User: The target is the divalent-cation tolerance protein CutA from Chlamydiia, and the binder is a nanobody, numbered sequentially along its chain.

Target: MTTFIEVYWTSGSLEEARKISRYLVQERLVACAQIIPWIESVYMWNNQLETAQESKITLKTQLANFEKIKEIILQNCSYQVPEITYVTLDGGNKEYLEWLETSTPNFSSTYIKESI

Starting nanobody: QVQLVESVGGLVQPGDSLRLSCAASGPGSGNIIVAWFRQVPGKEREFVSHISRGGLAFYADSVEGRFTISRDSAKRTVYLQMNTLAPEDTAAYYCAAGGIFGGSPRDARRWDSWGQGTLVTVSS

Folding the sequences together gives this model.
């Protein structure tokens, strides 16, 4: 049974967002990467209100690919603790979900990126 | 805290090449993001290049195509190969390490470990 997910990832760099997203699509780990090139994030850090200019990425994929996607993002993003979360897609139009599945083949051998 | 040591820079002529290295040691030095910045006196540190833990390279527009960043994980060393050097490349070059929390990797204020700096002079 195929479980479809939407992965959320926040990057401090549009350049980083573009390079990593292109790689993920080329490797067929995600069917689609949607990049919102500019967001403003507001949060508390060290008891101070912070504002940051970031990029937000949404990845459409299968749950089976999540751990490999997470590993690739963690190895290549500049943040120590980037947002990498997902939600399950409980439904969608049939033809879109079929495309999502065929665009992200379920490989039993996981691509392993050599570490530096 | 990661400790960083840059190689000795140098005095070169326009068009020459020079390779800088940044050797990392200490706790956590085995899997780090490394950046190069440079500084001309009286100005803020300028981003030059950085390389991800996974080996993905990023460059400032002013150096792209001329500079190449690379790493040797076994030696815990990052290199900056600087080709086709010009007088405007004259600066103190600093390596920086660590992942950042929030903000751009191009912003020097977001890096927490720095080398001592090394001077590169390109004659005019």
């Amino acid at each position: 049974m195929t479980t479809f997910i939407e992965v959320y990832w926040t990057s401090g760099s549009l350049e980083e967002a573009r390079k990593i997203s292109r790689y993920l699509v080329q490797e067929r780990l995600v069917a689609c990467a949607q990049i919102i090139p500019w967001i403003e994030s507001v949060y508390m850090w060290n008891n101070q209100l912070e504002t940051a200019q970031e990029s937000k990425i949404t990845l459409k994929t299968q749950l089976a690919n999540f751990e490999k996607i997470k590993e690739i993002i963690l190895q290549n993003c500049s943040y120590q603790v980037p947002e990498i979360t997902y939600v399950t897609l409980d439904g969608g139009n049939k033809e879109y979900l079929e495309w999502l599945e065929t665009s992200t083949p379920n490989f039993s051998s996981t691509y392993i990126k050599e570490s530096i | 805290q990661v400790q960083l040591v840059e190689s000795v820079g140098g005095l070169v002529q326009p068009g020459d090449s020079l390779r800088l290295s940044c050797a990392a040691s200490g706790p956590g030095s085995g899997n780090i993001i490394v950046a190069w910045f440079r500084q001309v006196p009286g100005k803020e540190r300028e981003f030059v290049s950085h390389i991800s833990r996974g080996g993905l390279a990023f460059y400032a527009d002013s150096v792209e195509g001329r500079f190449t960043i690379s790493r040797d994980s076994a030696k815990r060393t990052v290199y900056l190969q600087m080709n086709t050097l010009a007088p405007e490349d004259t600066a103190a070059y600093y390596c920086a390490a660590g992942g950042i929390f929030g903000g751009s990797p191009r912003d020097a204020r977001r890096w927490d470990s720095w080398g001592q700096g090394t001077l590169v002079t390109v004659s005019s």

Where does it sit?

Expert: Mainly through CDR2 and CDR3, it covers target helices around E15 and Q75, the loop containing S78, and a nearby strand. All structures and binding outcomes here are predictions, with no measurements behind them. Each variant is compared with the parent, the best design so far.

User: Binder G54 in CDR2 shares a backbone hydrogen bond with target Q75. Is G54->L a gain or a loss?

Expert: A predicted loss. The variant has no reliable pose. This close backbone approach may leave little room for a side chain.

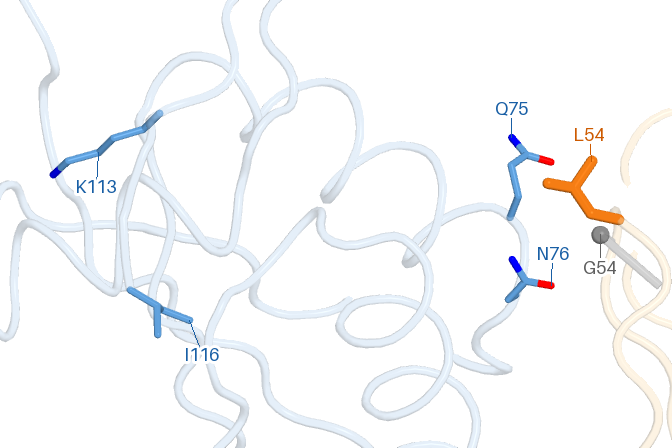
G54->L near target Q75 and N76, with the old side chain gray, the new one orange and target residues blue. Only one of the repeated predictions is pictured each time, with dashes for its possible hydrogen bonds; the text counts only contacts that most of the models share.

User: In CDR3, the backbone of G103 hydrogen-bonds to target Y79. Does G103->A do anything to binding?

Expert: Yes, it greatly weakens predicted binding, and the pose becomes uncertain. Perhaps even a methyl crowds the contact, or the loop needs glycine's backbone freedom.

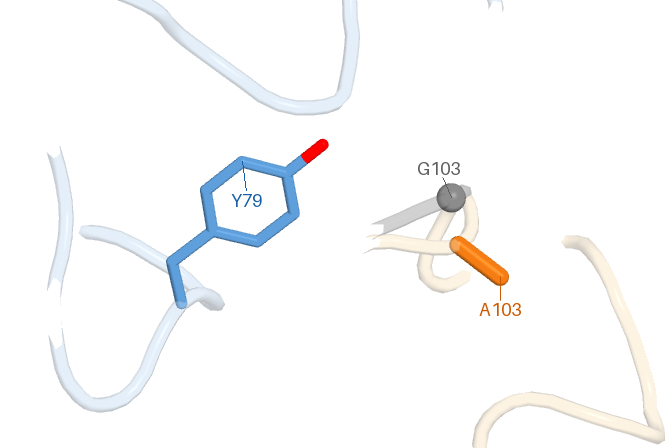
G103->A beside target Y79.

User: F58 in CDR2 lies against target E15, E16 and K19. Say whether F58->H hurts or helps.

Expert: It is predicted to hurt badly, leaving no trustworthy pose. Those charged residues have hydrocarbon stems, which phenylalanine probably covers better than the smaller, more polar histidine.

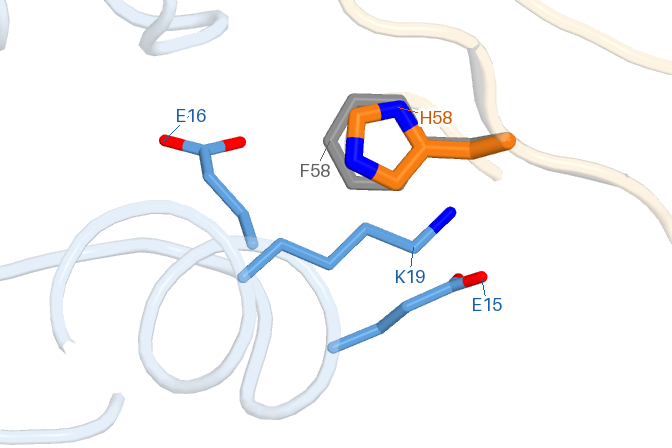
F58->H, laid onto the parent's pose, with target E15, E16 and K19.

User: I100 in CDR3 rests on target S78, and their backbones hydrogen-bond. Indicate whether I100->N raises, lowers or preserves binding.

Expert: It preserves predicted binding, and the parent stays. N100 moves against target W45, binder R110 hydrogen-bonds to the target's S78 backbone, and binder F101 leaves target Q80. The rearrangements may offset one another.

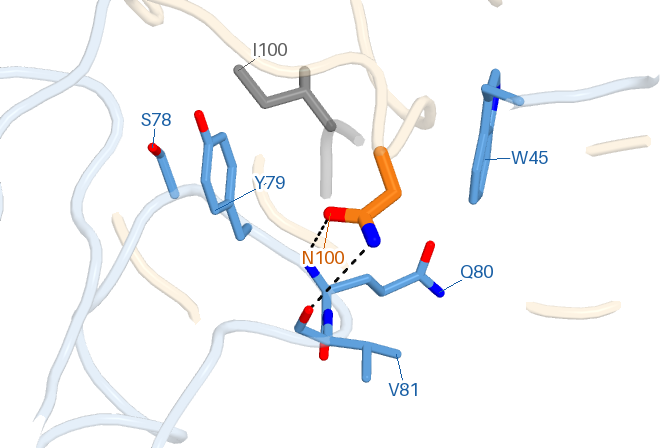
I100->N among target W45, S78, Y79 and Q80.

User: F101 in CDR3 contacts target W45, Q80 and V81. Is F101->S a gain or a loss?

Expert: Seemingly neither; the prediction is a wash. Serine makes no lasting contact, suggesting that the ring contributes little overall.

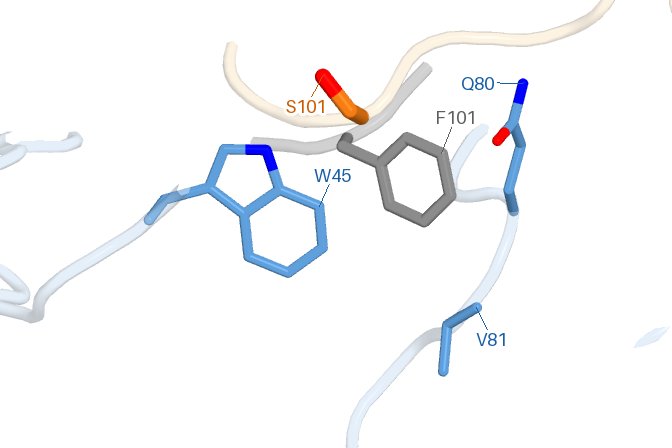
F101->S with target W45, Q80 and V81.

User: G99 in CDR3 only grazes target S78 and Q80. Does G99->Y affect binding?

Expert: Yes, it weakens modelled binding, and no dependable pose emerges. A large ring may crowd the target loop or reshape CDR3.

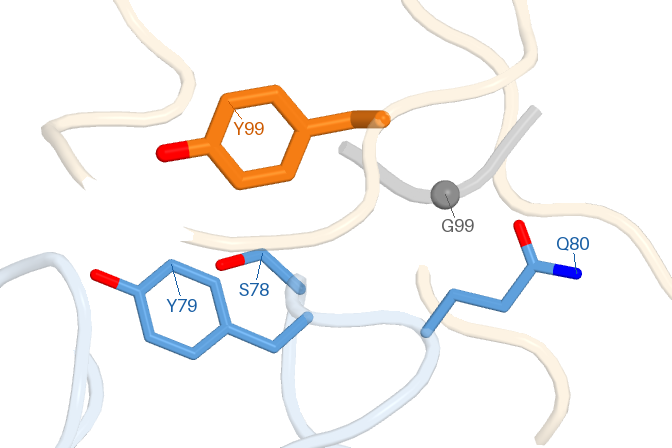
G99->Y near target S78, Y79 and Q80.

User: I33 in CDR1 leans on target S78. Does I33->P hurt or help?

Expert: It hurts predicted binding, and the placement is doubtful. Proline lacks a backbone NH and restricts the chain, so it may distort the nanobody as well as remove isoleucine's packing.

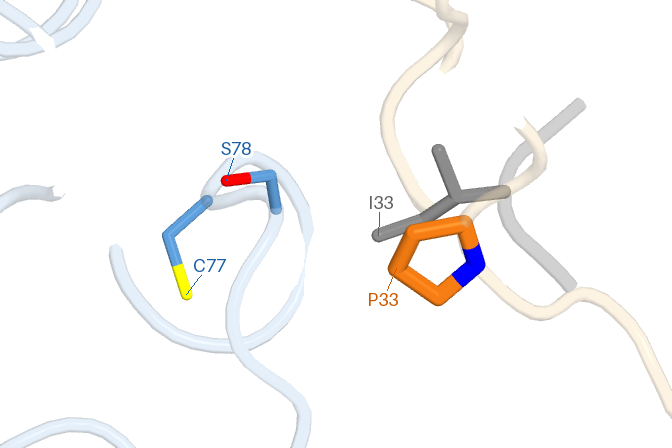
I33->P beside target C77 and S78.

User: Back to F101, against target W45, Q80 and V81. Does F101->R raise, lower or preserve binding?

Expert: It raises predicted binding, and this variant becomes the parent. R101 keeps only the packing on target W45, so contacts alone don't explain the gain. Positive charge may suit the aromatic ring and nearby acidic residues.

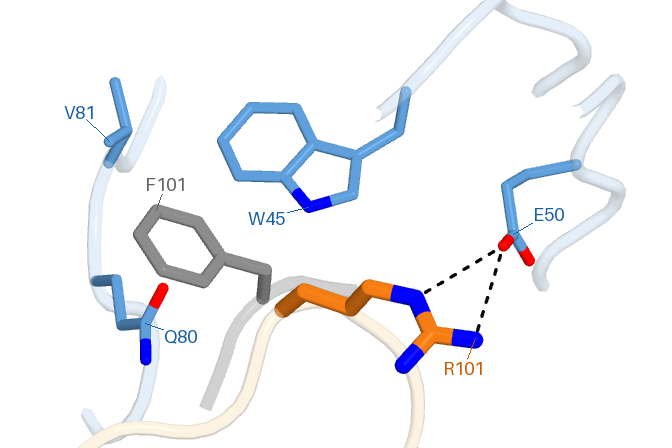
F101->R with target W45, E50, Q80 and V81.

User: Binder H50 in CDR2 has no consistent target contact. Is H50->R a gain or a loss?

Expert: Neither, as predicted in this parent, so histidine stays. R50 forms a salt bridge with target E16, but the cost of taking both charges partly out of water may cancel the benefit.

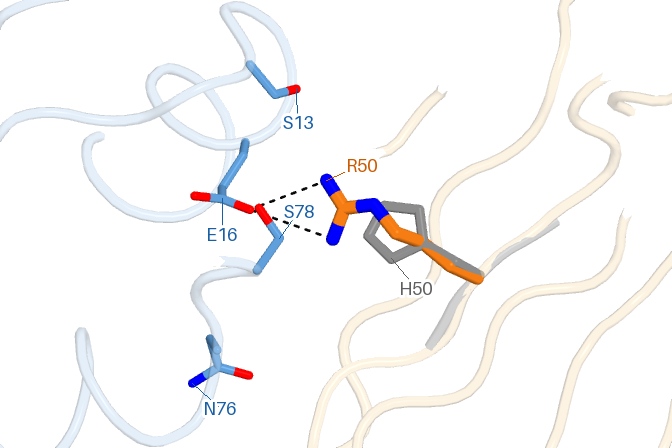
H50->R near target S13, E16, N76 and S78.

User: Binder R53 in CDR2 hydrogen-bonds to the backbones of target L74 and C77, packs against target Q75, and shares a backbone bond with it. Does R53->S change binding?

Expert: Yes, predicted binding falls sharply. Serine keeps the backbone bond and adds its own to the Q75 backbone, but loses the packing and the other bonds. It is probably too short for this helix end.

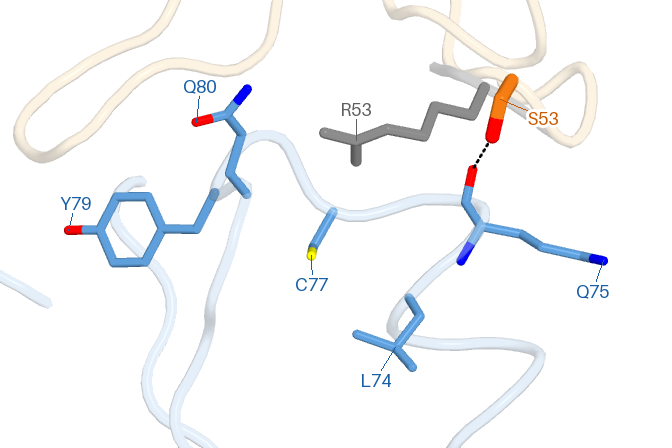
R53->S with target L74, Q75 and C77.

User: Starting from those same arginine contacts, does R53->M hurt or help?

Expert: It hurts in the prediction, though less than serine. Methionine retains the packing and backbone bond at target Q75, but cannot donate hydrogen bonds to target L74 and C77. Both arginine's length and its polar tip appear useful.

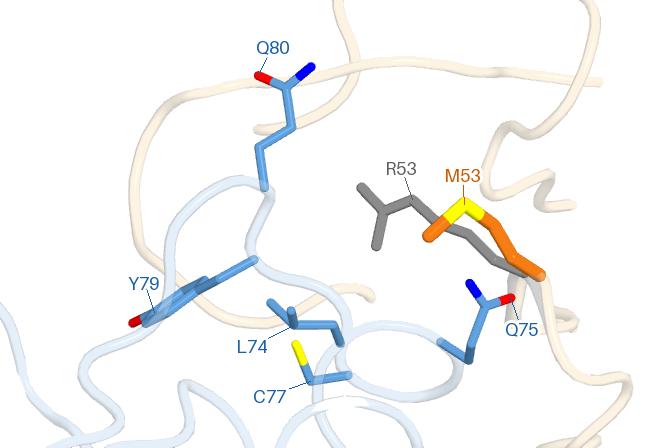
R53->M with target L74, Q75 and C77.

User: R106 in CDR3 forms a salt bridge with target E15. Does R106->S raise, lower or preserve binding?

Expert: It lowers computed binding. Serine has no stable target contact, and binder G103 loses its bond to target Y79. The cause may be a disturbed loop rather than the missing charge alone.

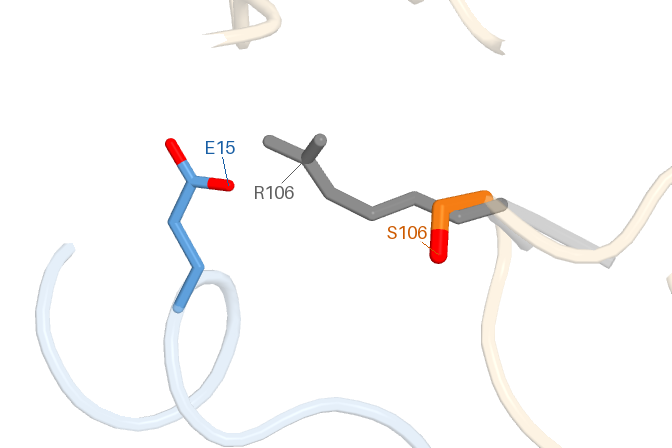
R106->S near target E15.

User: S104 in CDR3 just brushes target G12. Is S104->K a gain or a loss?

Expert: A predicted loss. Lysine hydrogen-bonds to the backbones of target G12 and Q53, but target Y79 loses its packing with binder I100 and its bond with binder G103. The new bonds seem to pull CDR3 from a better position.

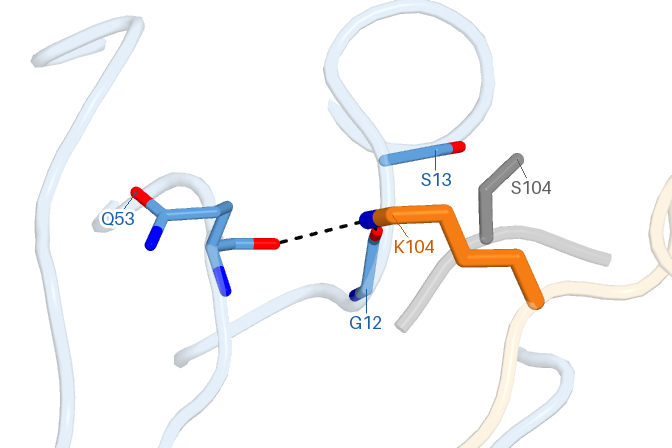
S104->K with target G12, S13 and Q53.

User: Binder G54 still has its backbone bond to target Q75. Does G54->T do anything?

Expert: Yes, it strongly weakens predicted binding, with no convincing pose. Since both leucine and the smaller, polar threonine lose, this turn probably needs glycine's size or backbone geometry.

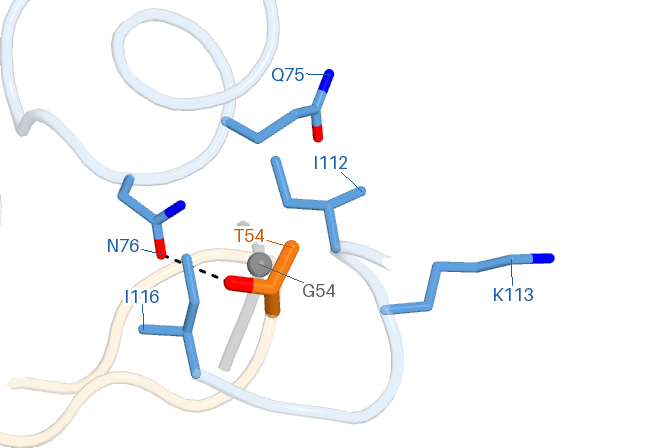
G54->T near target Q75 and N76.

User: G102 in CDR3 makes only glancing contact with target Y43 and Y79. Does G102->R hurt or help?

Expert: It helps predicted binding and joins R101 in the new parent. Arginine packs against target A52 and Y79 and forms a salt bridge with target E54. This position apparently has room for a long side chain that reaches an acidic partner.

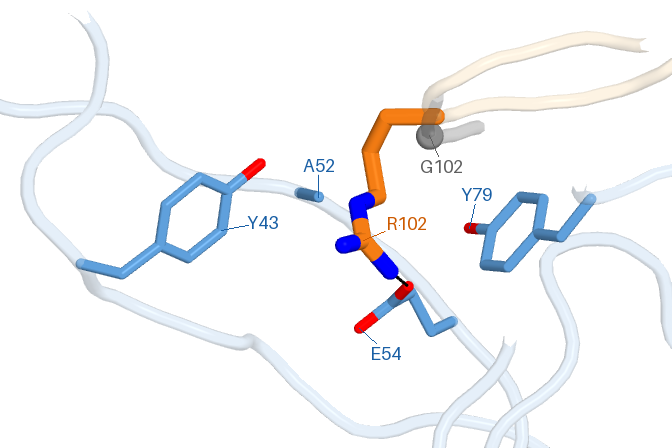
G102->R among target Y43, A52, E54 and Y79.

User: In this parent, R101 lies on target W45 and also forms a salt bridge with target E50. Does R101->Y raise, lower or preserve binding?

Expert: It lowers modelled binding. Tyrosine keeps the packing but loses the bridge. With phenylalanine and serine about equal earlier, charge seems more valuable here than an aromatic ring.

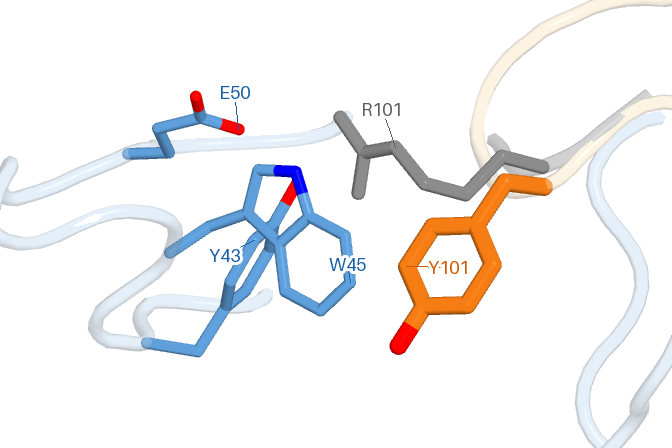
R101->Y with target Y43, W45 and E50.

User: Binder H50 now lightly touches target E16. Is H50->R a gain or a loss in this parent?

Expert: A predicted gain, and it is carried forward. The salt bridge to target E16 forms again, and the backbone of binder G98 gains a hydrogen bond to target Q80. Only G102->R separates this parent from the one where the substitution was neutral, so R102 may settle the nanobody into a position where R50 pays off.

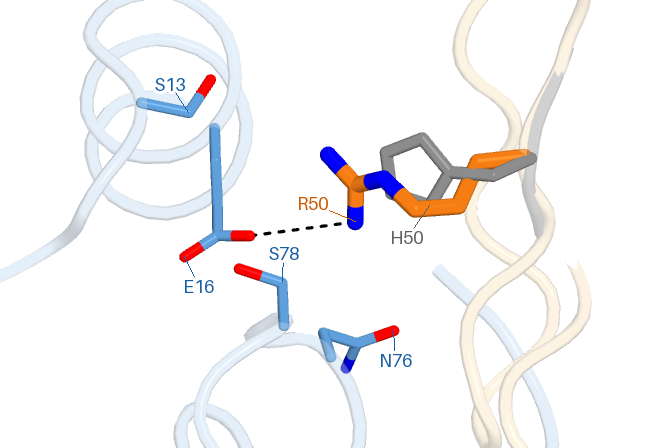
H50->R in the R102 parent, near target S13, E16, N76 and S78.

User: The backbone of A57 in CDR2 hydrogen-bonds to target K19. Does A57->Y affect binding?

Expert: Not really; it is predicted to be neutral, so alanine stays. The backbone bond persists, and the ring probably points away from the target.

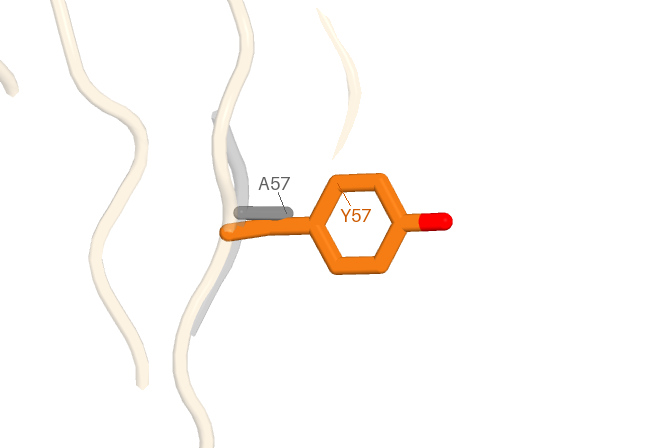
A57->Y, with no target residue close enough to draw.

User: Binder R106 still pairs with target E15. Does R106->Q hurt or help?

Expert: Neither, by prediction, and arginine stays. Glutamine scarcely reaches target E15, while binder P105 gains packing on target G12. The bridge looks dispensable in this parent. Glutamine may support the loop better than serine, although they are tested in different parents.

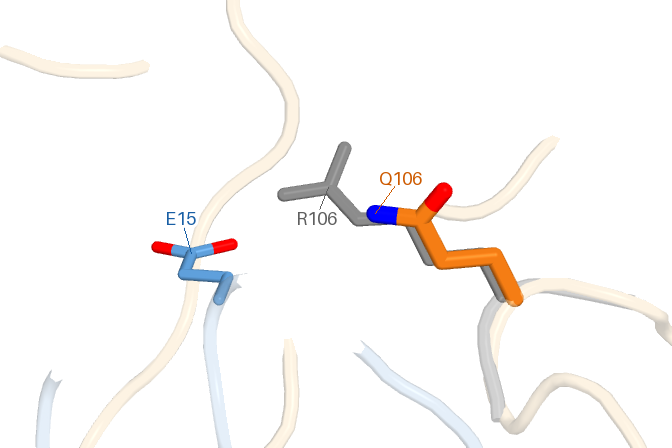
R106->Q near target E15.

User: Which design comes out best overall?

Expert: The one carrying F101->R, G102->R and H50->R. It has a confidently modelled interface and far better predicted binding than the start.

Final nanobody: QVQLVESVGGLVQPGDSLRLSCAASGPGSGNIIVAWFRQVPGKEREFVSRISRGGLAFYADSVEGRFTISRDSAKRTVYLQMNTLAPEDTAAYYCAAGGIRRGSPRDARRWDSWGQGTLVTVSS

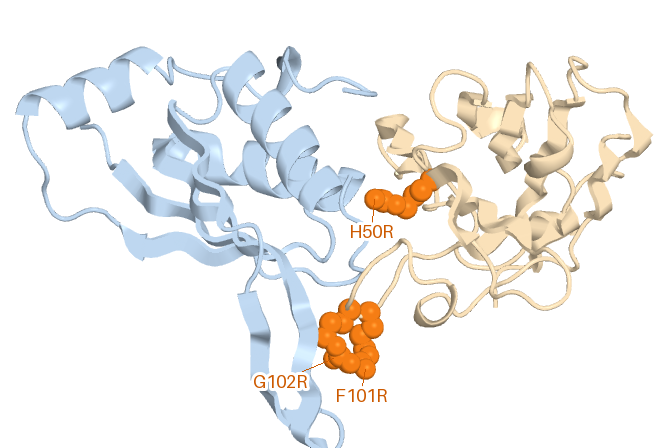
The final complex, with the target pale blue, the binder pale orange and side chains that differ from the start as orange spheres.

User: What does this target want from a binder?

Expert: The predictions favor well-placed arginines around a closely fitting core. Binder R50 pairs with target E16, and binder R101 lies on target W45 while pairing with target E50. Binder R102 packs against target Y43 and Y79 in the final model, where its earlier bridge to target E54 is no longer seen.

In the core, they favor binder R53 for reaching the target backbone around L74, the nonpolar ring of F58 over target E15, E16 and K19, and I33 against target S78. Glycine is preferred at binder positions 54, 99 and 103. Binder positions 57, 100 and 106 each tolerate a substitution.

They argue against adding bulk at those glycines, proline at 33, histidine at 58, a short or nonpolar residue at 53, and serine at 106. Nor is positive charge favored everywhere: lysine at 104 makes new bonds, but gives up contacts with target Y79 and lowers predicted binding.